# Redesigning a minibinder against spermidine N(1)-acetyltransferase

A tryptophan stands out on one strand of the target, spermidine N(1)-acetyltransferase from the Terrabacteria group. The site around it offers backbone hydrogen bonds, a mix of small and polar side chains, and a hydrophobic patch on a nearby helix.

Target sequence: MTAESDATHWAIEFAGRFIGTARLHSIIPADRRARYAIGILDRDAIGLGLGTEVTLAILRHGFQTLNLHRIDLRVLAYNDRAIRCYLRCGFVEEGRERDAALVGGHWYDDVMMSILEHEWSPRTPR

Starting binder, 80 residues: RRLRIVGQITIKVKRKKVGDNLYEYEIDVYTEEGPKHFTLTASSDITLEEFEELSKEYMKDYGEKYRKLFLIFLRHFFER

This is the structural model for those sequences.
């Protein structure tokens, strides 16, 4: 029995300090797909639009360097800021997984989002 | 602008059963500081902490940023 894992991780720095990480993980080259995740840990950095900038850079890497066709993600349904960020980056909502996350003793839905290579633009938003 | 995306590390892990309650982990690491390939053989009930300790020697030649990202990868790998 064989299990495989393929992931690329990045550190995110702002003004010389570490503020979080991003990754493309669950990379399946045969299907040309991967899953995206980002975590901004620095409270002062949340709300600066940095998530959008990082996400667009990682999408460029995934489509142009890794030759991916599809990048998807999951996000807690109540996380409106992240969902708006992903919509701005071109992600499309695909569905919802009911009670997919247990947070603080409560069950919450995950929203599933994805972006396909032909929907992605190499030009960054202004 | 002071935003930087740095410390790119790509990690590929293959895990194979090689005996009763025994796995072989084949690990490839790619950074701008160079590639590394290594294997670890461990029991099926190895903890994250034990695996981190076993892998330290192989990762010690990388900069702190890459070692940190490698540990974050391991956390996600074992939490599934």
């Amino acid at each position: 029995m064989t299990a495989e894992s393929d992931a690329t991780h990045w550190a995110i720095e702002f003004a010389g300090r570490f503020i979080g990480t991003a990754r493309l993980h669950s990379i399946i080259p045969a299907d040309r797909r991967a899953r995206y995740a980002i975590g901004i840990l620095d409270r002062d950095a949340i709300g600066l639009g940095l998530g959008t900038e990082v996400t667009l850079a990682i999408l460029r890497h995934g489509f142009q360097t890794l030759n991916l066709h599809r990048i998807d993600l999951r996000v807690l349904a109540y996380n409106d800021r992240a969902i708006r960020c992903y919509l701005r980056c071109g992600f499309v909502e695909e569905g919802r997984e009911r009670d997919a996350a247990l947070v603080g003793g409560h069950w919450y839905d995950d929203v599933m989002m994805s972006i396909l290579e032909h929907e992605w633009s190499p030009r960054t938003p202004r | 602008r002071r935003l930087r995306i740095v410390g790119q590390i790509t990690i590929k892990v293959k895990r194979k059963k090689v005996g009763d309650n025994l796995y072989e982990y084949e690990i490839d690491v790619y950074t701008e500081e160079g590639p590394k390939h290594f294997t670890l053989t461990a029991s099926s009930d190895i903890t994250l902490e034990e695996f981190e300790e076993l892998s330290k020697e192989y990762m010690k030649d990388y900069g702190e940023k890459y070692r940190k990202l490698f540990l974050i990868f391991l956390r996600h790998f074992f939490e599934r």

Every structure here is a computational prediction, and every outcome is calculated from the modelled interface rather than measured.

At the start, the binder's first two strands pair with the target's N-terminal stretch, and binder Ile5 and Gln8 touch the tryptophan, target Trp10. The binder's second helix lies across the same region. Each candidate is built from the running best and compared with it.

## Ile5→Val

If Ile5→Val were made, binding would probably be about the same. In the binder's first strand, valine still touches target Trp10 and Val54, so this hydrophobic spot seems to tolerate one carbon fewer. The starting design remains the running best.

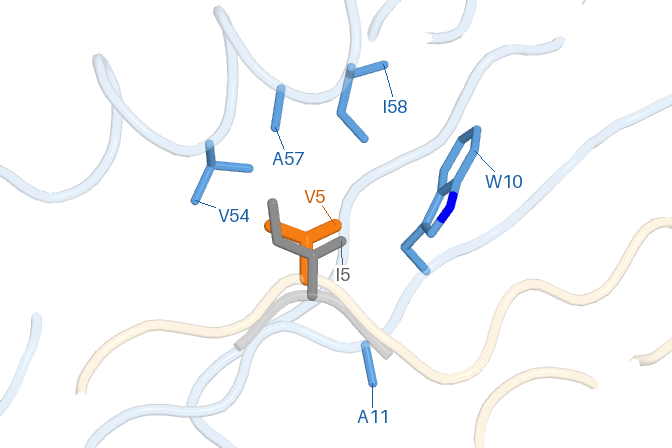
Ile5→Val is shown with the old side chain gray, the new one orange, and target Trp10, Ala11, Val54, Ala57 and Ile58 blue. Here and below, any dashes link polar atoms that lie close in one sampled model; the text follows the consensus of the predictions, so the two can differ.

## Ile9→Ala/Phe73→Leu

Ile9→Ala/Phe73→Leu makes for a far worse predicted binder. Ile9, in the second strand, pairs with the backbone of target His9 and rests against that residue, while Phe73, in the second helix, covers target Ala7 and His9. The candidate cannot be placed reliably on the target. Shrinking both side chains may leave that histidine poorly enclosed, but neither replacement can be blamed alone.

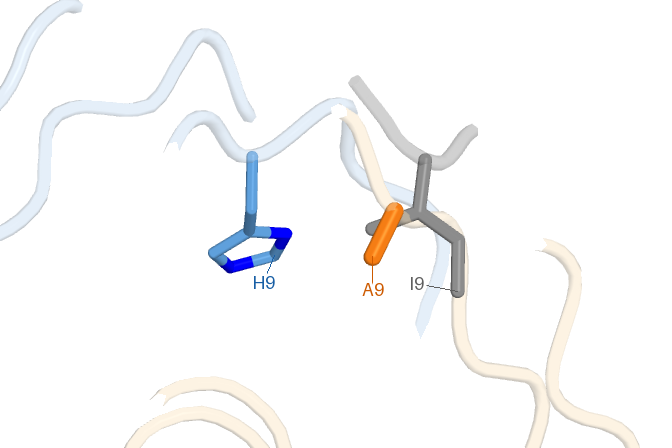
Ile9→Ala is shown beside target His9.

## Val6→Ser/Thr10→His

Val6→Ser/Thr10→His likely favors complex formation. In the first strand, serine keeps the backbone hydrogen bond to target Ala11 but gives up valine's packing against target Ala11 and Glu13. In the second strand, threonine's hydrogen bond to target Thr8 gives way to a histidine that bonds to target Asp6 and leans on Ala7.

Histidine's longer reach may help, as may a polar serine near a glutamate, and this candidate cannot separate the two. Both are carried forward in the new running best.

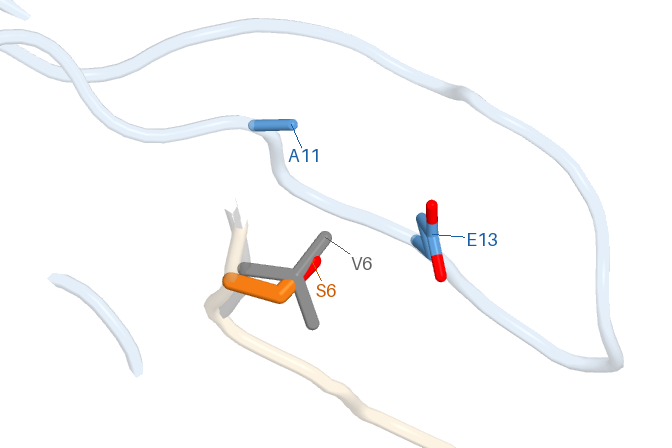
Val6→Ser is shown with target Ala11 and Glu13.

## Val13→Gln/Ile72→Thr

With Val13→Gln/Ile72→Thr, binding is expected to be severely compromised. Binder position 13 keeps its backbone bond to target Ser5, and Thr72, in the second helix, meets target Thr21, which isoleucine only grazes. However, binder Phe73 loses target Ser5 and Ala7, and binder Phe77 also loses that serine. The helix may sit differently, or glutamine may support the second strand less well than valine does.

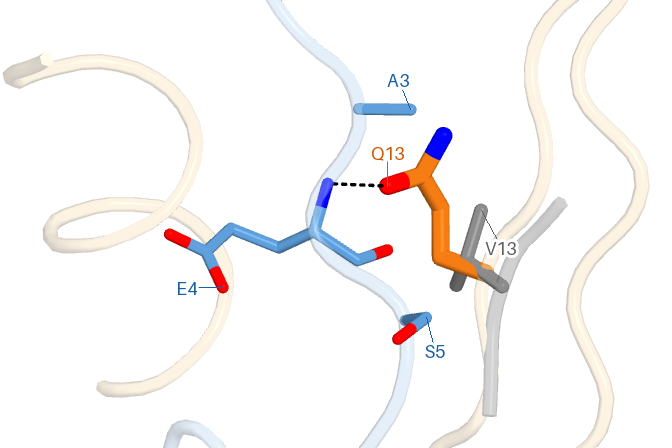
Val13→Gln appears alongside target Ala3, Glu4 and Ser5.

## Arg15→Glu

Arg15→Glu makes for an essentially unchanged binder in the prediction. Arginine, far along the second strand, pairs with and packs against target Ala3, whereas glutamate only brushes target Thr2 and Ala3. A few packing contacts elsewhere also disappear. This end of the pairing appears to contribute little, and the running best keeps arginine.

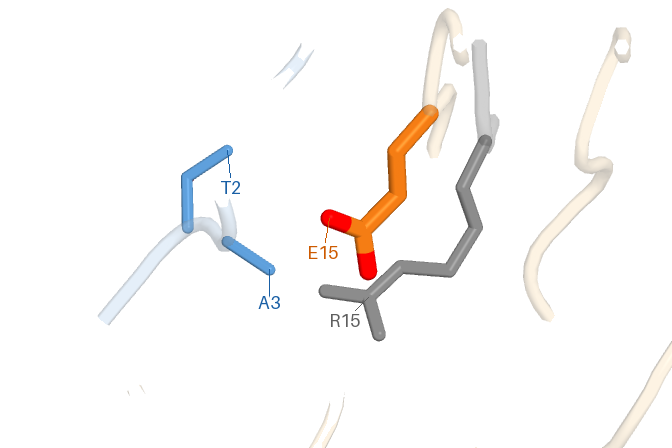
Arg15→Glu is shown near target Thr2 and Ala3.

## Gln8→Asn/Lys14→His

Gln8→Asn/Lys14→His likely disfavors complex formation strongly. Gln8, in the loop between the first two strands, touches target Thr8 and Trp10 and hydrogen-bonds to the tryptophan. The shorter asparagine still touches that tryptophan but bonds to the threonine instead. In the second strand, His14 keeps lysine's contact with target Glu4, adds a hydrogen bond to it and reaches target Thr2. Losing the bond to the tryptophan is a plausible cause, though the paired replacements leave this open.

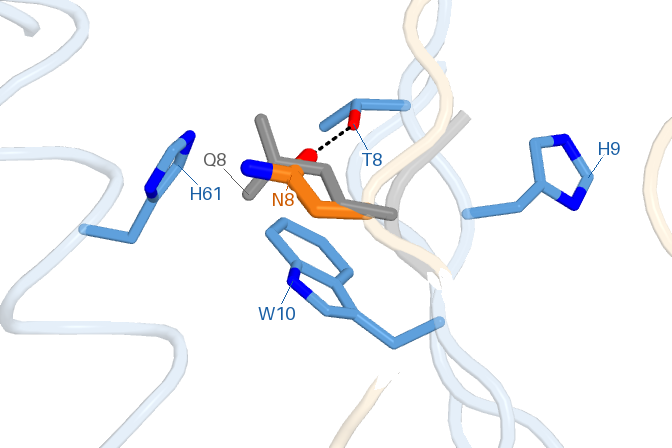
Gln8→Asn is shown among target Thr8, His9, Trp10 and His61.

## Ile11→Trp

If Ile11→Trp were made, binding would probably suffer greatly. Ile11 sits in the second strand, with its backbone bonded to target Ala7. With tryptophan there, no dependable bound arrangement emerges. The large ring may not fit where the two backbones must approach closely.

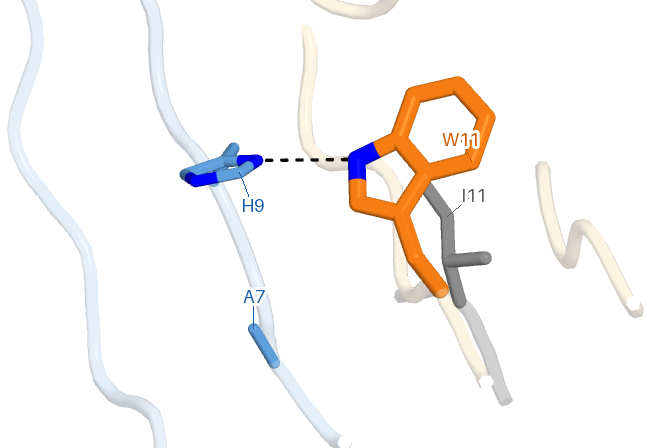
Ile11→Trp appears beside target Ala7 and His9.

## Phe73→His

Against this target, Phe73→His makes for a better predicted binder. From the second helix, histidine preserves phenylalanine's packing against target Ser5, Ala7 and His9 and adds hydrogen bonds to target Ser5 and His9. Binder Phe77 also gains target Ala3 and Glu4, and binder Arg2 gains target Phe14.

Histidine probably suits this partly polar patch because it offers a flat ring with nitrogens that can hydrogen-bond. The replacement joins the running best.

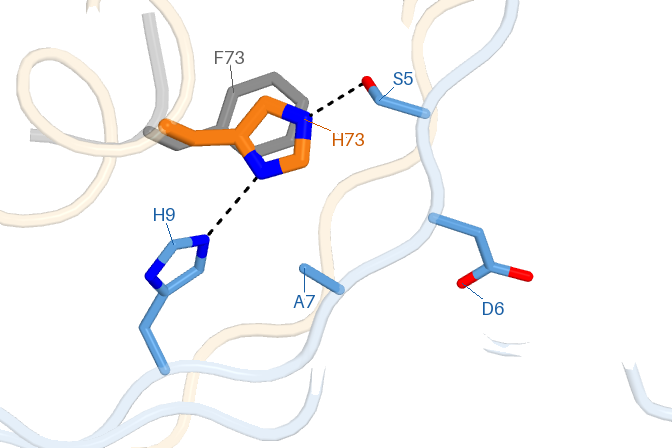
Phe73→His is shown with target Ser5, Asp6, Ala7 and His9.

## Ile72→Leu

Ile72→Leu likely leaves complex formation unaffected. Leucine settles against target Thr21, which isoleucine scarcely reaches from the second helix. This apparently peripheral contact brings no clear benefit, so isoleucine stays.

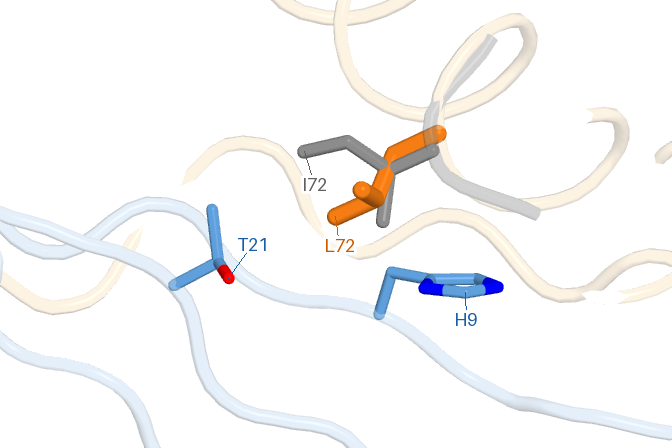
Ile72→Leu is shown near target His9 and Thr21.

## Arg2→Pro/Tyr62→Phe

With Arg2→Pro/Tyr62→Phe, binding would probably be little changed. In the binder's opening loop, proline retains both the contact with target Phe14 and the backbone bond with target Ala15, suggesting that neither needs arginine. Binder loop position 62 has no consistent target contact with either ring. Binder His73 loses packing against target Ser5 and Ala7 but keeps its hydrogen bonds. Neither replacement is retained.

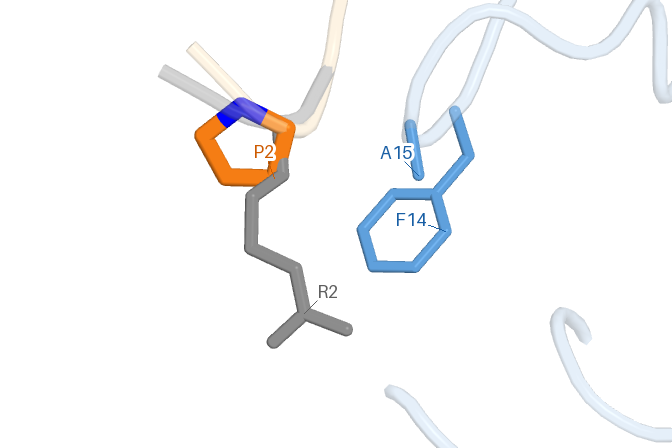
Arg2→Pro appears beside target Phe14 and Ala15.

## Lys68→Phe/Phe77→Thr

Lys68→Phe/Phe77→Thr makes for a binder of about the same predicted strength. Both positions lie in the second helix. Phe68 rests on target Phe18 just as lysine does, a reminder that lysine's carbon chain can also pack. Thr77 trades packing against target Ala3, Glu4 and Ser5 for a hydrogen bond to that serine. The effects may be small or may cancel, and the running best stands.

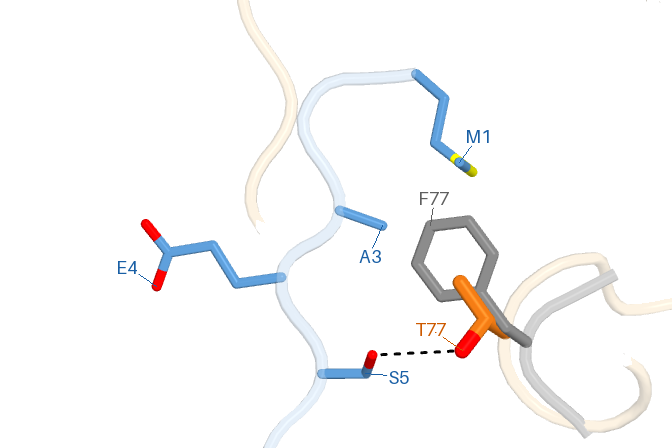
Phe77→Thr is shown with target Met1, Ala3, Glu4 and Ser5.

## Leu69→Phe

Leu69→Phe likely disfavors complex formation by a wide margin. Leucine reaches from the second helix to target His9, Trp10 and Thr21. Phenylalanine keeps these and adds target Ala11, but binder Lys65 loses that alanine and binder Lys68 loses target Phe18. The larger ring may crowd its neighbors away from the target.

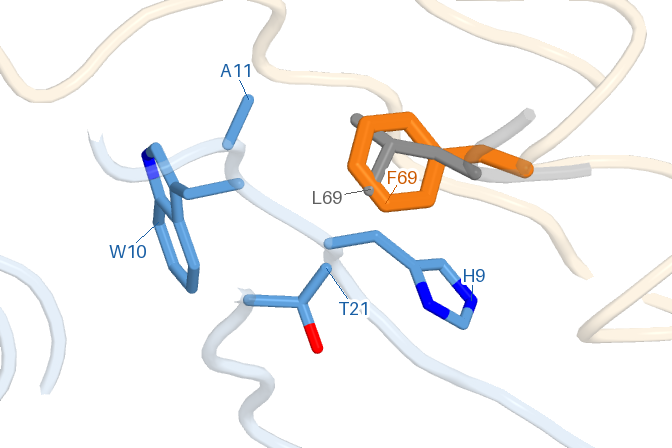
Leu69→Phe is shown among target His9, Trp10, Ala11 and Thr21.

## Leu69→Val

If Leu69→Val were made, binding would probably be much weaker. Valine touches target His9 and Ala11 but no longer reaches target Trp10 or Thr21, and its branched shape is generally less suited to helices. Since larger and smaller side chains both fare badly, this position seems to need a close fit.

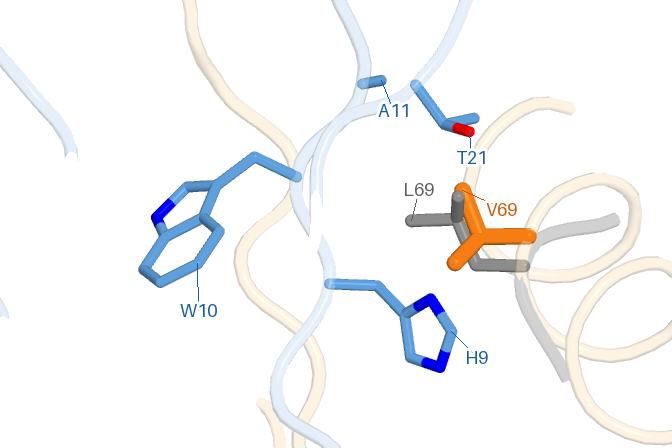
Leu69→Val appears with target His9, Trp10, Ala11 and Thr21.

## Ile9→Tyr

Ile9→Tyr makes for a far worse modelled binder. Tyrosine keeps both the backbone bond and the packing with target His9, so its own contacts do not explain the drop. Elsewhere, binder Gln8 loses its hydrogen bond to target Trp10, and binder His73 loses packing against target Ser5. The extra bulk may disturb nearby interactions.

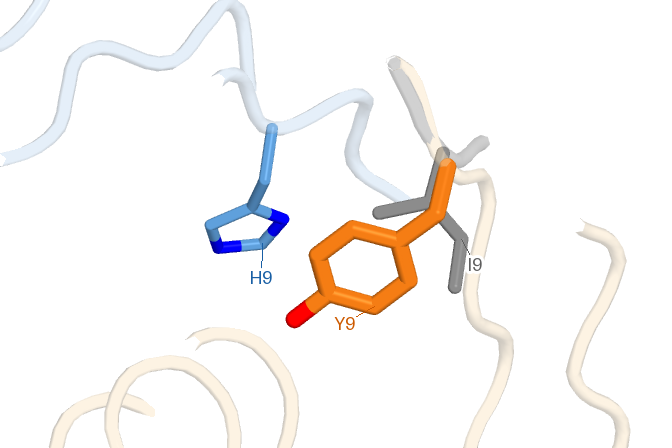
Ile9→Tyr is shown beside target His9.

## Gly7→Tyr/Lys12→Tyr

Gly7→Tyr/Lys12→Tyr likely disfavors complex formation. Gly7, in the loop between the first two strands, only skims target His9 and Trp10, while Tyr7 meets target Ala11, a contact that binder Lys65 loses. In the second strand, Tyr12 keeps lysine's contact with target Asp6 and adds packing and a hydrogen bond with target Glu4. Binder His10 gains hydrogen bonds too, so the contacts offer little explanation. One possibility is that the loop needs glycine's backbone freedom.

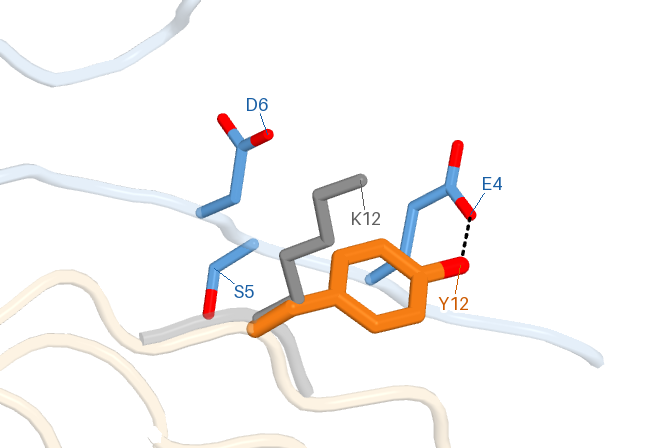
Lys12→Tyr appears alongside target Glu4, Ser5 and Asp6.

## Ser43→Pro

With Ser43→Pro, binding would probably be untouched. This position lies in the binder's fourth strand, where neither residue makes lasting contact with the target. Serine stays.

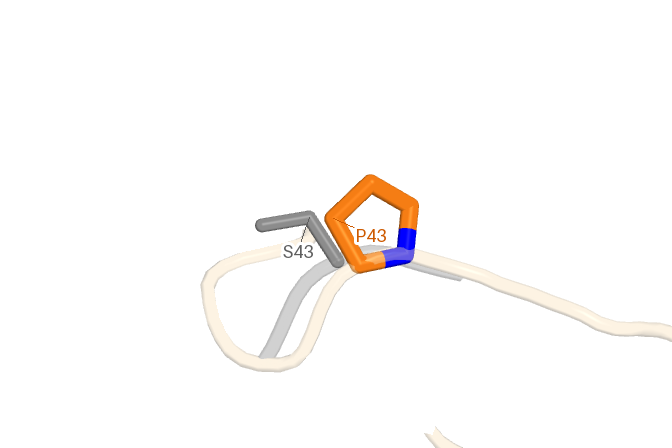
Ser43→Pro is shown with no target residue close enough to draw.

## Lys65→Leu/Leu69→Ile

Lys65→Leu/Leu69→Ile makes for a worse predicted binder. In the second helix, Leu65 keeps target Ala11 and gains target Phe18, but cannot form lysine's salt bridge with target Glu13. Ile69, like valine, touches target His9 and Ala11 while losing Trp10 and Thr21. Binder Gln8 also loses its bond to the tryptophan. These losses may outweigh the new hydrogen bonds from binder Ser6 and His10, though each replacement's share is unknown.

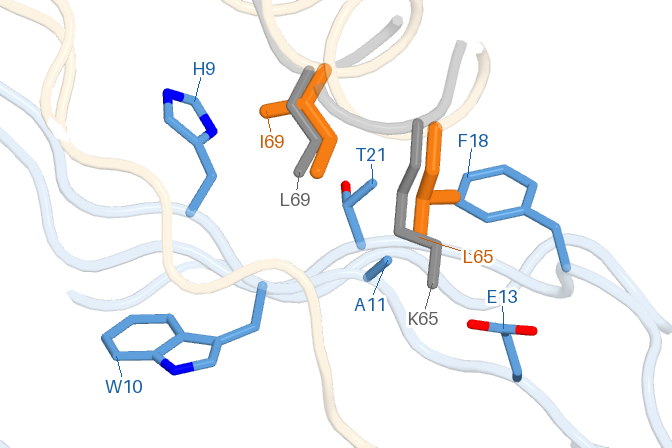
Lys65→Leu/Leu69→Ile is shown with target His9, Trp10, Ala11, Glu13, Phe18 and Thr21.

## His10→Phe

His10→Phe likely leaves complex formation about as favorable as before. In the second strand, phenylalanine lies against target Asp6 and Ala7 without histidine's hydrogen bond to the aspartate. That bond therefore seems dispensable, perhaps because ring packing makes up for it. The running best keeps histidine.

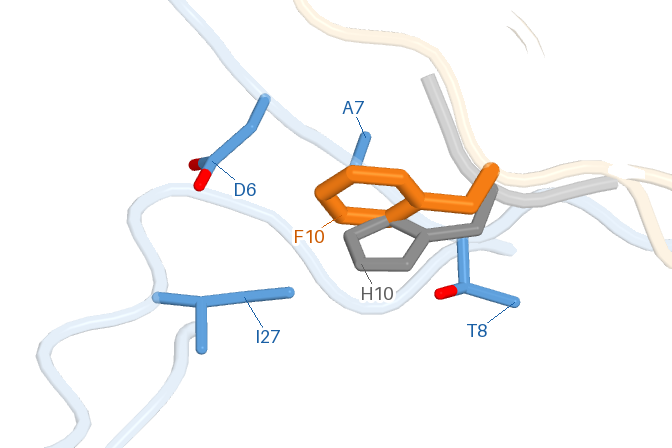
His10→Phe is shown near target Asp6, Ala7, Thr8 and Ile27.

## The resulting design

The overall best carries Val6→Ser/Thr10→His/Phe73→His. It is predicted to bind far better than the starting design, and its interface is modelled with confidence.

Final sequence: RRLRISGQIHIKVKRKKVGDNLYEYEIDVYTEEGPKHFTLTASSDITLEEFEELSKEYMKDYGEKYRKLFLIHLRHFFER

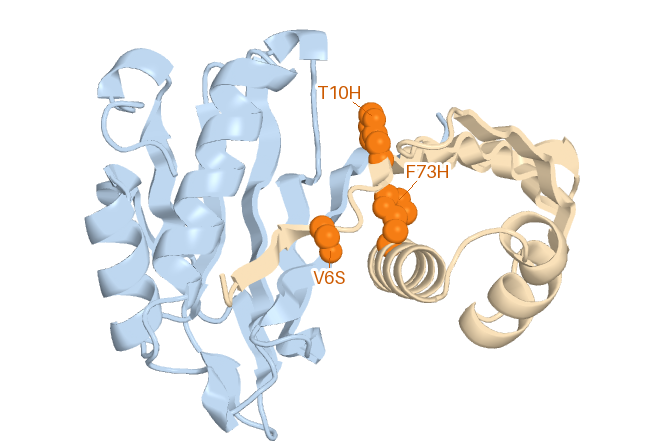
The final complex is shown with the target pale blue, the binder pale orange and the side chains that differ from the start as orange spheres.

## What this target wants from a binder

The predictions favor a binder that pairs its backbone along the target from Ala3 to Ala15, with hydrophobic side chains at binder positions 3 and 5 meeting the target helix around Val54. Around target His9 and Trp10, they favor a precise fit from the binder: glutamine at 8, isoleucine at 9 and 11, and leucine at 69. Binder position 73 does best with histidine, a ring that both packs and hydrogen-bonds. Serine at 6 is favored together with a ring at 10, either histidine or phenylalanine.

The predictions argue against bulky aromatics at binder positions 9, 11 and 69, and against shortening Leu69. Keeping binder Gly7, Gln8, Val13 and the Lys65 salt bridge is prudent, although the evidence for each comes from paired replacements. Binder positions 2, 15, 43, 62, 68 and 77 appear more forgiving. Extra contacts alone do not ensure better predicted binding, so judge each replacement by what happens to its neighbors as well.